# Side-chain swaps in a nanobody against a Pseudoalteromonas adhesin domain-containing protein

Target, an adhesin domain-containing protein from Pseudoalteromonas: MLNTISRATLLLAGLLSTQALAWSNDMSLQKTKQLTLTHSQLTTLAVQSGAGFLNIMGSNTDTVTVKAEIYQNEPHDDYCLSLDQNAQIAQLIANNCDTNSSSNYKNQTRIDLTVSVPSSFKLNIKDGSGEININNTADTAIRDGSGKIVVSMINGSLTIEDGSGAIDVANIKGNVNINDGSGSIDLVKSTGDVSIHDGSGSIDVEDTSGSVTITDGSGGIYVNKAKSFTLLADGSGRVKVKNVENTKL

Starting binder, a nanobody (VHH) of 123 residues: QVQLQESGGGLVQAGGSLRLSCTASGRTATLVGMGWFRQAPGKEREFVATVNRIDGNTDYADSVKGRFTISRDNAKNTVYLQMNSLKPEDTAVYYCAASWRPPSSDEEDYDYWGQGTQVTVSS

The predicted pose of the binder on its target:
């Protein structure tokens, strides 16, 4: 005698499987989580993120707020997501748990992060892949594997170490140091000194109050409006310099 | 370095709808605030709606809340203003504005402006 409840349960599981008939690259949103730290004494956000975008917005707040959108092929809990205080540091972890790796694509998790911090915060970011977009914070350091990096309105220094992807930077009130494997670099309006080491891709630097120093493997270099410009090495490509008082090629 | 191009203006009867579009071109990657202002004949330009391209937060003038919706398509560098339940008082030139700063209702916080598009609502 067949159990009607058991058959209805199988049909319900079948309907869920039908919704997940898309290819393994067709992740769907499984959860949205919000995390908050409201303690005084915090000065820094440290991020360890994997796949997915990372958007960080500084504002006039005393609170760190994280919206995490978790995408998976199939629902599971094999991922890390936490926001904890360690001394003066808010630590955001959003990845596949660095110690629990899996080659099975069914266990893959992409976590899209939208973060709000006080504009006085320093940022220390280690990201695997996906786009990074940061606006309106203090000293910022980024280590990224791949994906586009967009940074604007930093009231402090900016350091970027990037494997690949385009880098777009605007309005930095300190020194800028970029070490990039490949991809284009576009930098506009900085008040400090700019140092760029780039393996390949074009470099466009405009409106720097300080000195610009470039080491480049290949690709074009444009510099417009700077205190000085020094080219330490250039493998190939056109170099165009305008409105610079002191140029050392 | 950034050019803004509005479209979608025109003549519509009261109670009707229009959708405005604004497409940014040039050095657009670092734009954060985008929005709409309007200027009726003989009046000062006033805030309508804005969106933050990073976190998606929106803000509206009180006079348009519940009738107007701002939205974004960051892949196309485009913002939209869906205007429903239009009134003759909505007649104005609508301007798109953009900034690298967080959006606000203060027009002085915007670095780039479009040429404007005329919206006329007949009674």
């Amino acid at each position: 005698m067949l159990n009607t409840i058991s058959r209805a349960t199988l049909l319900l599981a079948g309907l869920l499987s039908t919704q997940a008939l898309a290819w393994s690259n067709d992740m769907s949103l499984q959860k949205t989580k919000q995390l908050t730290l409201t303690h005084s004494q915090l000065t820094t956000l440290a991020v360890q993120s994997g796949a997915g975008f990372l958007n960080i917005m500084g504002s006039n707040t005393d609170t760190v707020t994280v919206k995490a959108e978790i995408y998976q092929n199939e629902p599971h809990d094999d991922y890390c997501l936490s926001l904890d205080q360690n001394a003066q540091i808010a630590q955001l972890i959003a990845n596949n748990c660095d110690t629990n790796s899996s080659s099975n694509y069914k266990n893959q998790t992409r976590i899209d992060l939208t973060v709000s911090v006080p504009s006085s915060f320093k940022l220390n970011i280690k990201d695997g892949s996906g786009e990074i977009n940061i606006n309106n914070t203090a000293d910022t350091a980024i280590r990224d594997g791949s994906g586009k990096i967009v940074v604007s309105m930093i009231n402090g220094s900016l350091t970027i170490e990037d494997g690949s992807g385009a880098i777009d930077v605007a309005n930095i009130k300190g020194n800028v140091n970029i070490n990039d494997g490949s991809g284009s670099i576009d930098l506009v309006k900085s008040t400090g000194d700019v140092s760029i080491h780039d393996g390949s891709g074009s470099i466009d630097v405009e409106d720097t109050s300080g000195s610009v120093t470039i080491t480049d493997g290949s690709g074009g270099i444009y510099v417009n409006k700077a205190k000085s410009f020094t080219l330490l090495a250039d493998g190939s490509g056109r170099v165009k310099v305008k409105n610079v008082e002191n140029t050392k090629l | 370095q950034v050019q803004l191009q509005e479209s979608g203006g025109g003549l519509v009867q009261a109670g009707g709808s229009l959708r405005l579009s604004c497409t940014a071109s040039g050095r657009t990657a670092t734009l954060v605030g985008m929005g709409w202002f309007r200027q009726a004949p003989g009046k000062e330009r006033e805030f309508v709606a804005t969106v933050n391209r990073i976190d998606g937060n929106t803000d509206y003038a009180d006079s348009v809340k519940g009738r107007f919706t701002i939205s974004r398509d960051n892949a196309k560098n485009t913002v939209y203003l869906q205007m429903n339940s239009l009134k003759p008082e909505d007649t104005a030139v609508y301007y798109c504005a953009a900034s690298w700063r967080p959006p606000s209702s203060d027009e002085e916080d915007y670095d780039y402006w479009g040429q404007g598009t005329q919206v006329t609502v007949s009674s």

The site lies mostly on the target's strands. At the start, binder R27 in CDR1 forms salt bridges with an acidic cluster of target D186, D204 and E206, while binder A29 and T30 rest around target D168. Binder I54 in CDR2 sits by target M57 and neighboring asparagines. In CDR3, binder W100, R101 and P102 gather around target M153, and the W100 backbone hydrogen-bonds to target N135.

Numbering is sequential along each chain and follows no antibody scheme, and every swap is in the binder. All structures and effects come from comparing computer predictions, and none is measured.

## 1. D111Y

The D111Y variant is likely to bind the target far less avidly than the running best, here the starting design. Binder D111 in CDR3 has no stable contact with the target, and with tyrosine there the complex has no reliable pose. No lost contact explains this, though a bulky ring might disturb the shape of the loop. D111 stays.

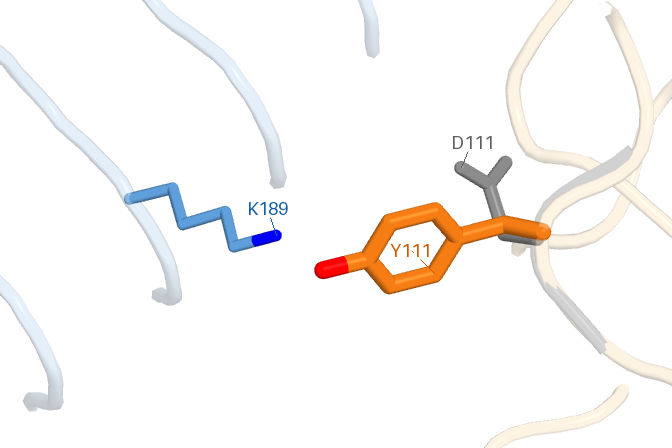
D111Y laid onto the earlier design's pose near target K189, with the old side chain gray, the new one orange and the target blue. These views use one predicted model apiece and draw its polar contacts as dashes; the discussion ignores those that don't recur across predictions.

## 2. P103L+D106T

The modeled complex suggests that P103L+D106T, versus the running best, tightens binding to the target. Neither CDR3 position holds a lasting contact before or after. Elsewhere, binder W100 gains target A170 and K189, and binder T30 trades target S152 for V150. Binder I54 loses its backbone hydrogen bond to target N55 and its contact with N135.

Removing a rigid proline and a negative charge may let the loop settle differently, but the swaps cannot be credited separately. Both enter the running best.

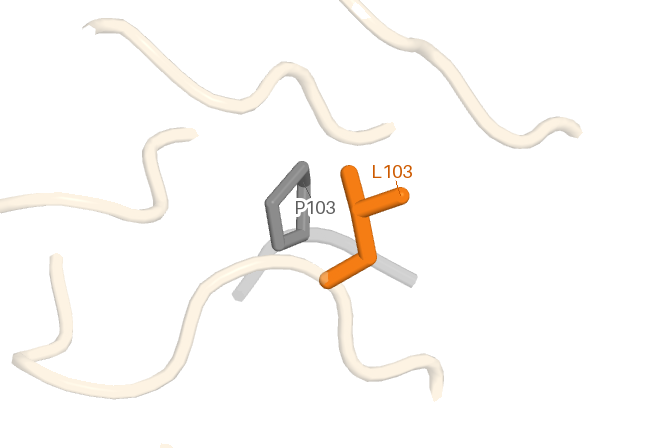
P103L, with no target residue close enough to draw.

## 3. A29I+R101I

Introduce A29I+R101I and what you get is a steep predicted decline in binding. In the running best, binder A29 lies against target D168 and binder R101 against target M153. The variant yields no dependable pose in which to read new contacts. Isoleucine may crowd the spot that alanine fills, or its branched chain may replace the flexible arginine poorly. Both swaps are dropped.

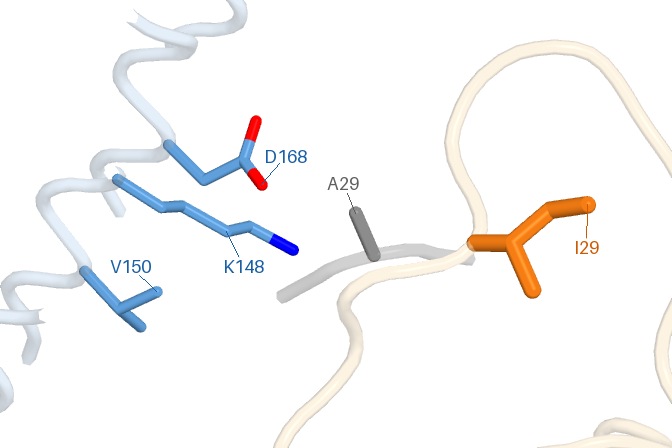
A29I with target K148, V150 and D168.

## 4. W100Y+R101N

With W100Y+R101N, the binder may well bind the target just as before. Binder Y100 keeps the backbone hydrogen bond to target N135 and still covers M153, A170, N171 and K189, giving up only S152. Binder N101 touches target M153 as the arginine does. In CDR1, T30 moves from target V150 back to S152, and R27 packs less against target D186.

A smaller aromatic ring apparently does most of the tryptophan's work, and position 101 seems not to need a charge. The running best is unchanged.

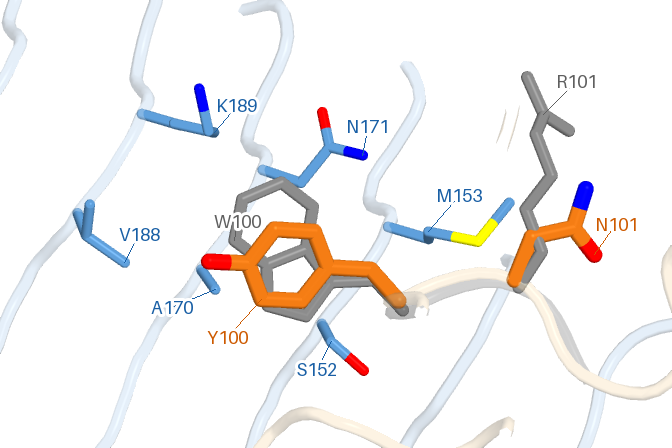
W100Y+R101N with target S152, M153, A170, N171, V188 and K189.

## 5. R101K

For the binder carrying R101K, the predicted association with the target is on par with the running best. Lysine lies against target M153 just as arginine does. Both offer a flexible hydrocarbon stem to the methionine, so the arginine's guanidinium tip probably adds little. R101 is retained.

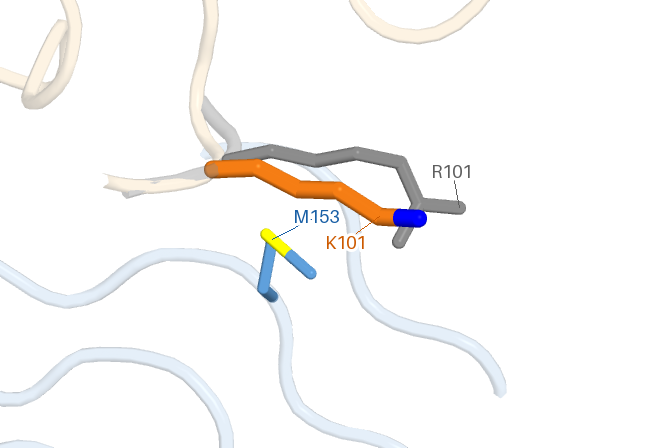
R101K beside target M153.

## 6. A29R+T30S

In terms of binding the target, A29R+T30S presumably makes the binder far inferior to the running best. Before the swaps, binder A29 touches target D168, and binder T30 nestles against target V150, D168, V169 and A170. Afterward, the prediction finds no convincing placement.

An arginine beside an aspartate looks attractive, but a long side chain needs room to form a salt bridge. Serine, meanwhile, lacks the methyl group that threonine can offer to nonpolar neighbors. Either could be responsible, and neither is kept.

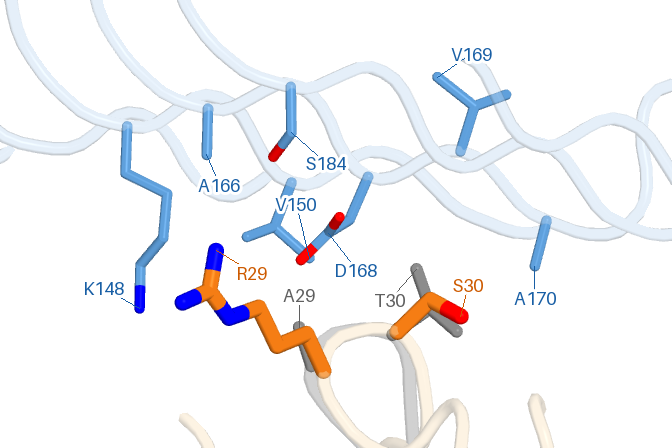
A29R+T30S with target K148, V150, A166, D168, V169, A170 and S184.

## 7. R27K+T30S

The R27K+T30S variant is likely to bind much less avidly than the running best. Binder R27 lies along target V188 and pairs with D186, D204 and E206, while binder T30 fills the patch around target V169. With both replaced, the pose becomes uncertain.

Lysine keeps the charge but lacks the broad, flat group that lets arginine engage several carboxylates at once. T30S also appears in variant 6, which casts suspicion on it without isolating it. The pair is set aside.

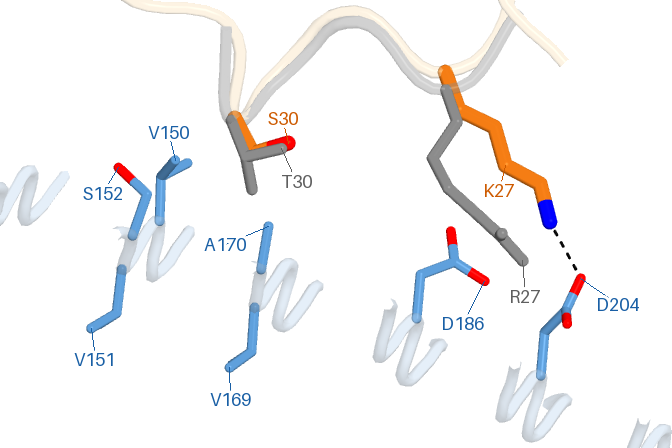
R27K+T30S with target V150, V151, S152, V169, A170, D186 and D204.

## 8. D55L

The modeled complex suggests that D55L strengthens binding relative to the running best. Binder D55 in CDR2 has no steady partner, whereas L55 packs against target M57. Binder P102 loses its own contact with that methionine.

Leucine offers a nonpolar surface that suits methionine, and it also removes a charge that would be costly to bury. As a lone swap, D55L earns the credit and joins the running best.

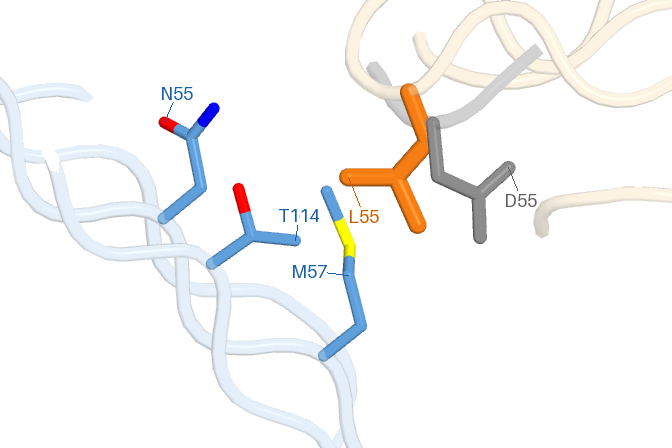
D55L with target N55, M57 and T114.

## 9. I54F

Introduce I54F and the expected result is a large decline in binding. Binder I54 fits among target N55, M57 and N133. Phenylalanine keeps M57 and N133 but loses N55. Since both side chains are hydrophobic, shape is the likely issue: a wide, flat ring may not seat where the compact isoleucine does. I54 remains.

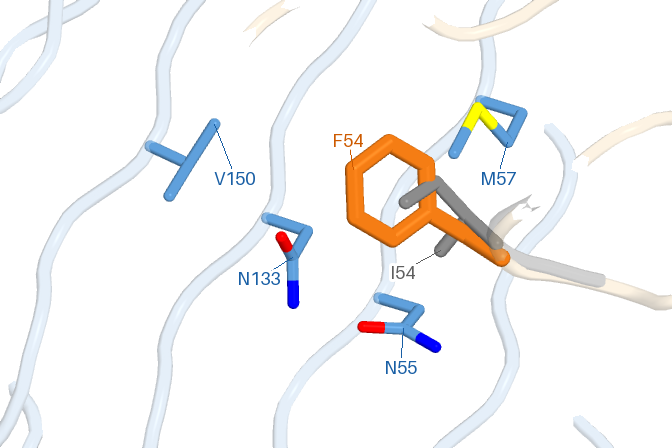
I54F with target N55, M57, N133 and V150.

## 10. R27K+N52F

With R27K+N52F, the binder may well bind the target far less avidly. Binder K27 still forms salt bridges with target D186 and D204 but no longer reaches E206. In CDR2, N52 only grazes target M57, while F52 packs against it. Binder L55 also gains target T114, and binder W100 gains target V188.

The added packing does not rescue the variant. Weaker coverage of the acidic cluster is a plausible cause and fits variant 7, although the new ring could also crowd CDR2. Neither swap goes forward.

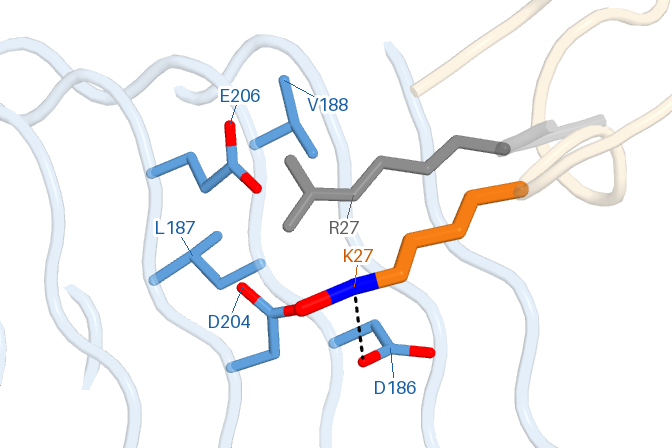
R27K with target D186, L187, V188, D204 and E206.

## 11. N57T

For the binder carrying N57T, association with the target is predicted to match the running best. Binder position 57 in CDR2 makes no persistent contact as either asparagine or threonine. Exchanging small polar residues off the interface seems to matter little, and N57 stays.

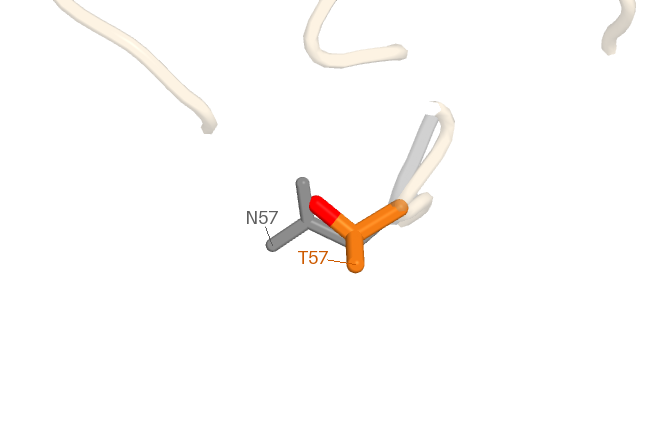
N57T, with no target residue near enough to show.

## 12. S105T+D111G

In terms of binding the target, S105T+D111G presumably makes the binder superior to the running best. Neither CDR3 position has a stable target contact before or after, so contacts do not explain the gain. Glycine gives the backbone more freedom and removes a negative charge, which might help the loop settle, but S105T could contribute too.

Set beside variant 1, this suggests that the trouble there lies with tyrosine more than with losing aspartate. Both swaps are carried forward.

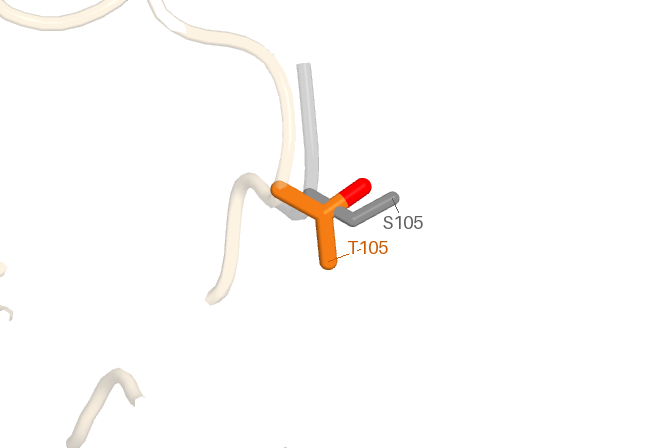
S105T, with no target residue within drawing distance.

## 13. N52H+I54E

The N52H+I54E variant is likely to bind far less avidly than the running best. Binder E54 loses the isoleucine's packing against target N55, M57 and N133 and brings its negative charge close to target E131. Binder H52 merely brushes target N55 and M57, little more than the asparagine does. Binder L55 slips off M57 toward target N55 and T114.

Charge repulsion and lost nonpolar contact are the likeliest causes, though a share for H52 cannot be excluded. Both swaps are discarded.

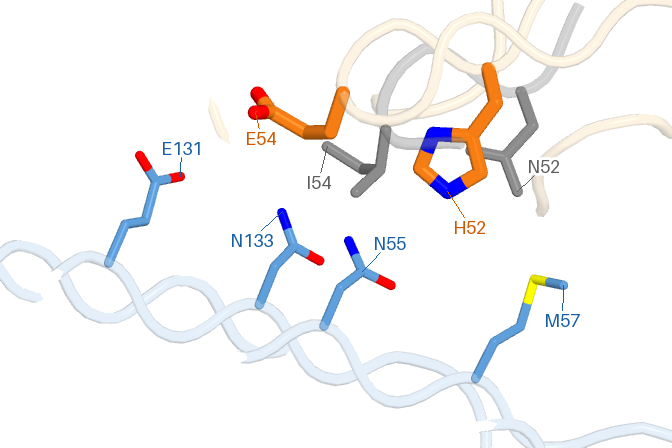
N52H+I54E with target N55, M57, E131 and N133.

## 14. I54F+W100Y

The modeled complex suggests that I54F+W100Y greatly loosens binding compared with the running best. Binder F54 again loses target N55, this time reaching V150 while keeping M57 and N133. Binder Y100 reproduces the tryptophan's contacts, including the backbone hydrogen bond, and binder V32 picks up target N135.

I54F is the probable cause, since it causes a similar predicted drop alone in variant 9, while the variant 4 pair containing W100Y is neutral. The running best stands.

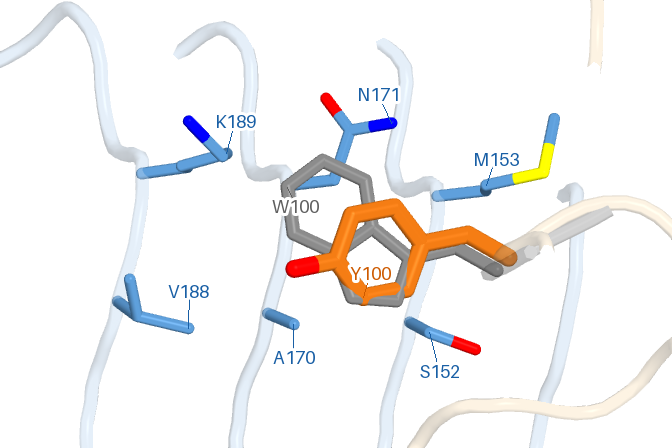
W100Y with target S152, M153, A170, N171, V188 and K189.

## 15. A29S+R101W

Introduce A29S+R101W and the prediction is a sharp decline in binding. Binder A29 packs against target V150 and D168, while S29 keeps V150 and hydrogen-bonds to D168. Binder W101 retains the arginine's contact with target M153 and adds N136.

These contacts look favorable and do not explain the loss. The hydroxyl may cost more to strip of water than its hydrogen bond repays, or the large indole may strain CDR3. Neither swap is adopted.

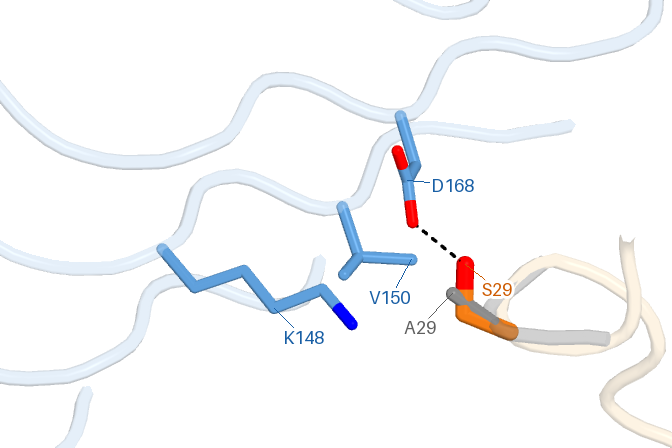
A29S with target K148, V150 and D168.

## The overall best design

The best design is variant 12, which carries D55L+P103L+S105T+D106T+D111G: QVQLQESGGGLVQAGGSLRLSCTASGRTATLVGMGWFRQAPGKEREFVATVNRILGNTDYADSVKGRFTISRDNAKNTVYLQMNSLKPEDTAVYYCAASWRPLSTTEEDYGYWGQGTQVTVSS

It is predicted to bind far better than the start, with a confidently modeled interface. Of its new residues, only L55 makes a steady contact with the target.

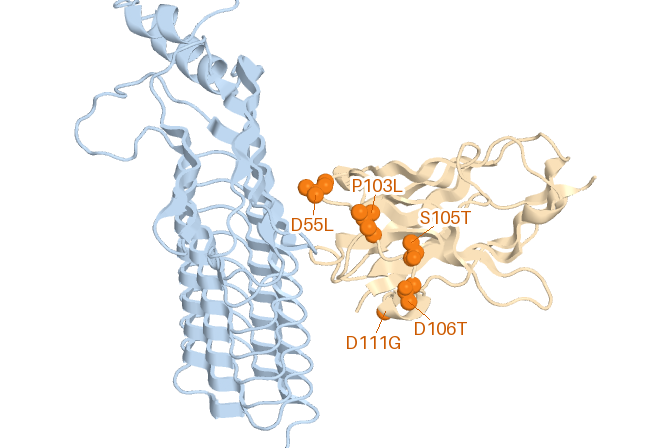
The whole final complex, with the target pale blue, the binder pale orange and the side chains that differ from the start as orange spheres.

## What this target wants from a binder

In CDR1, the predictions favor arginine at binder 27 to span target D186, D204 and E206, a small alanine at 29 against target V150 and D168, and threonine at 30 against target D168, V169 and A170. Every variant that alters these positions does much worse, though each carries a second swap.

In CDR2, they favor branched aliphatic side chains around target M57, namely isoleucine at binder 54 and leucine at 55. They disfavor an aromatic ring at 54, and probably an acid there, close to target E131. Larger rings at binder 52 appear only in poorly faring pairs.

In CDR3, they favor an aromatic residue at binder 100, tryptophan or apparently tyrosine, lying over target M153, A170, N171 and K189 with its backbone bonded to N135. Position 101 accepts arginine, lysine and seemingly asparagine against target M153, while isoleucine and tryptophan remain suspect. The rest of the loop matters even without direct contact: the predictions favor L103 with T106 and T105 with G111, and they disfavor tyrosine at 111.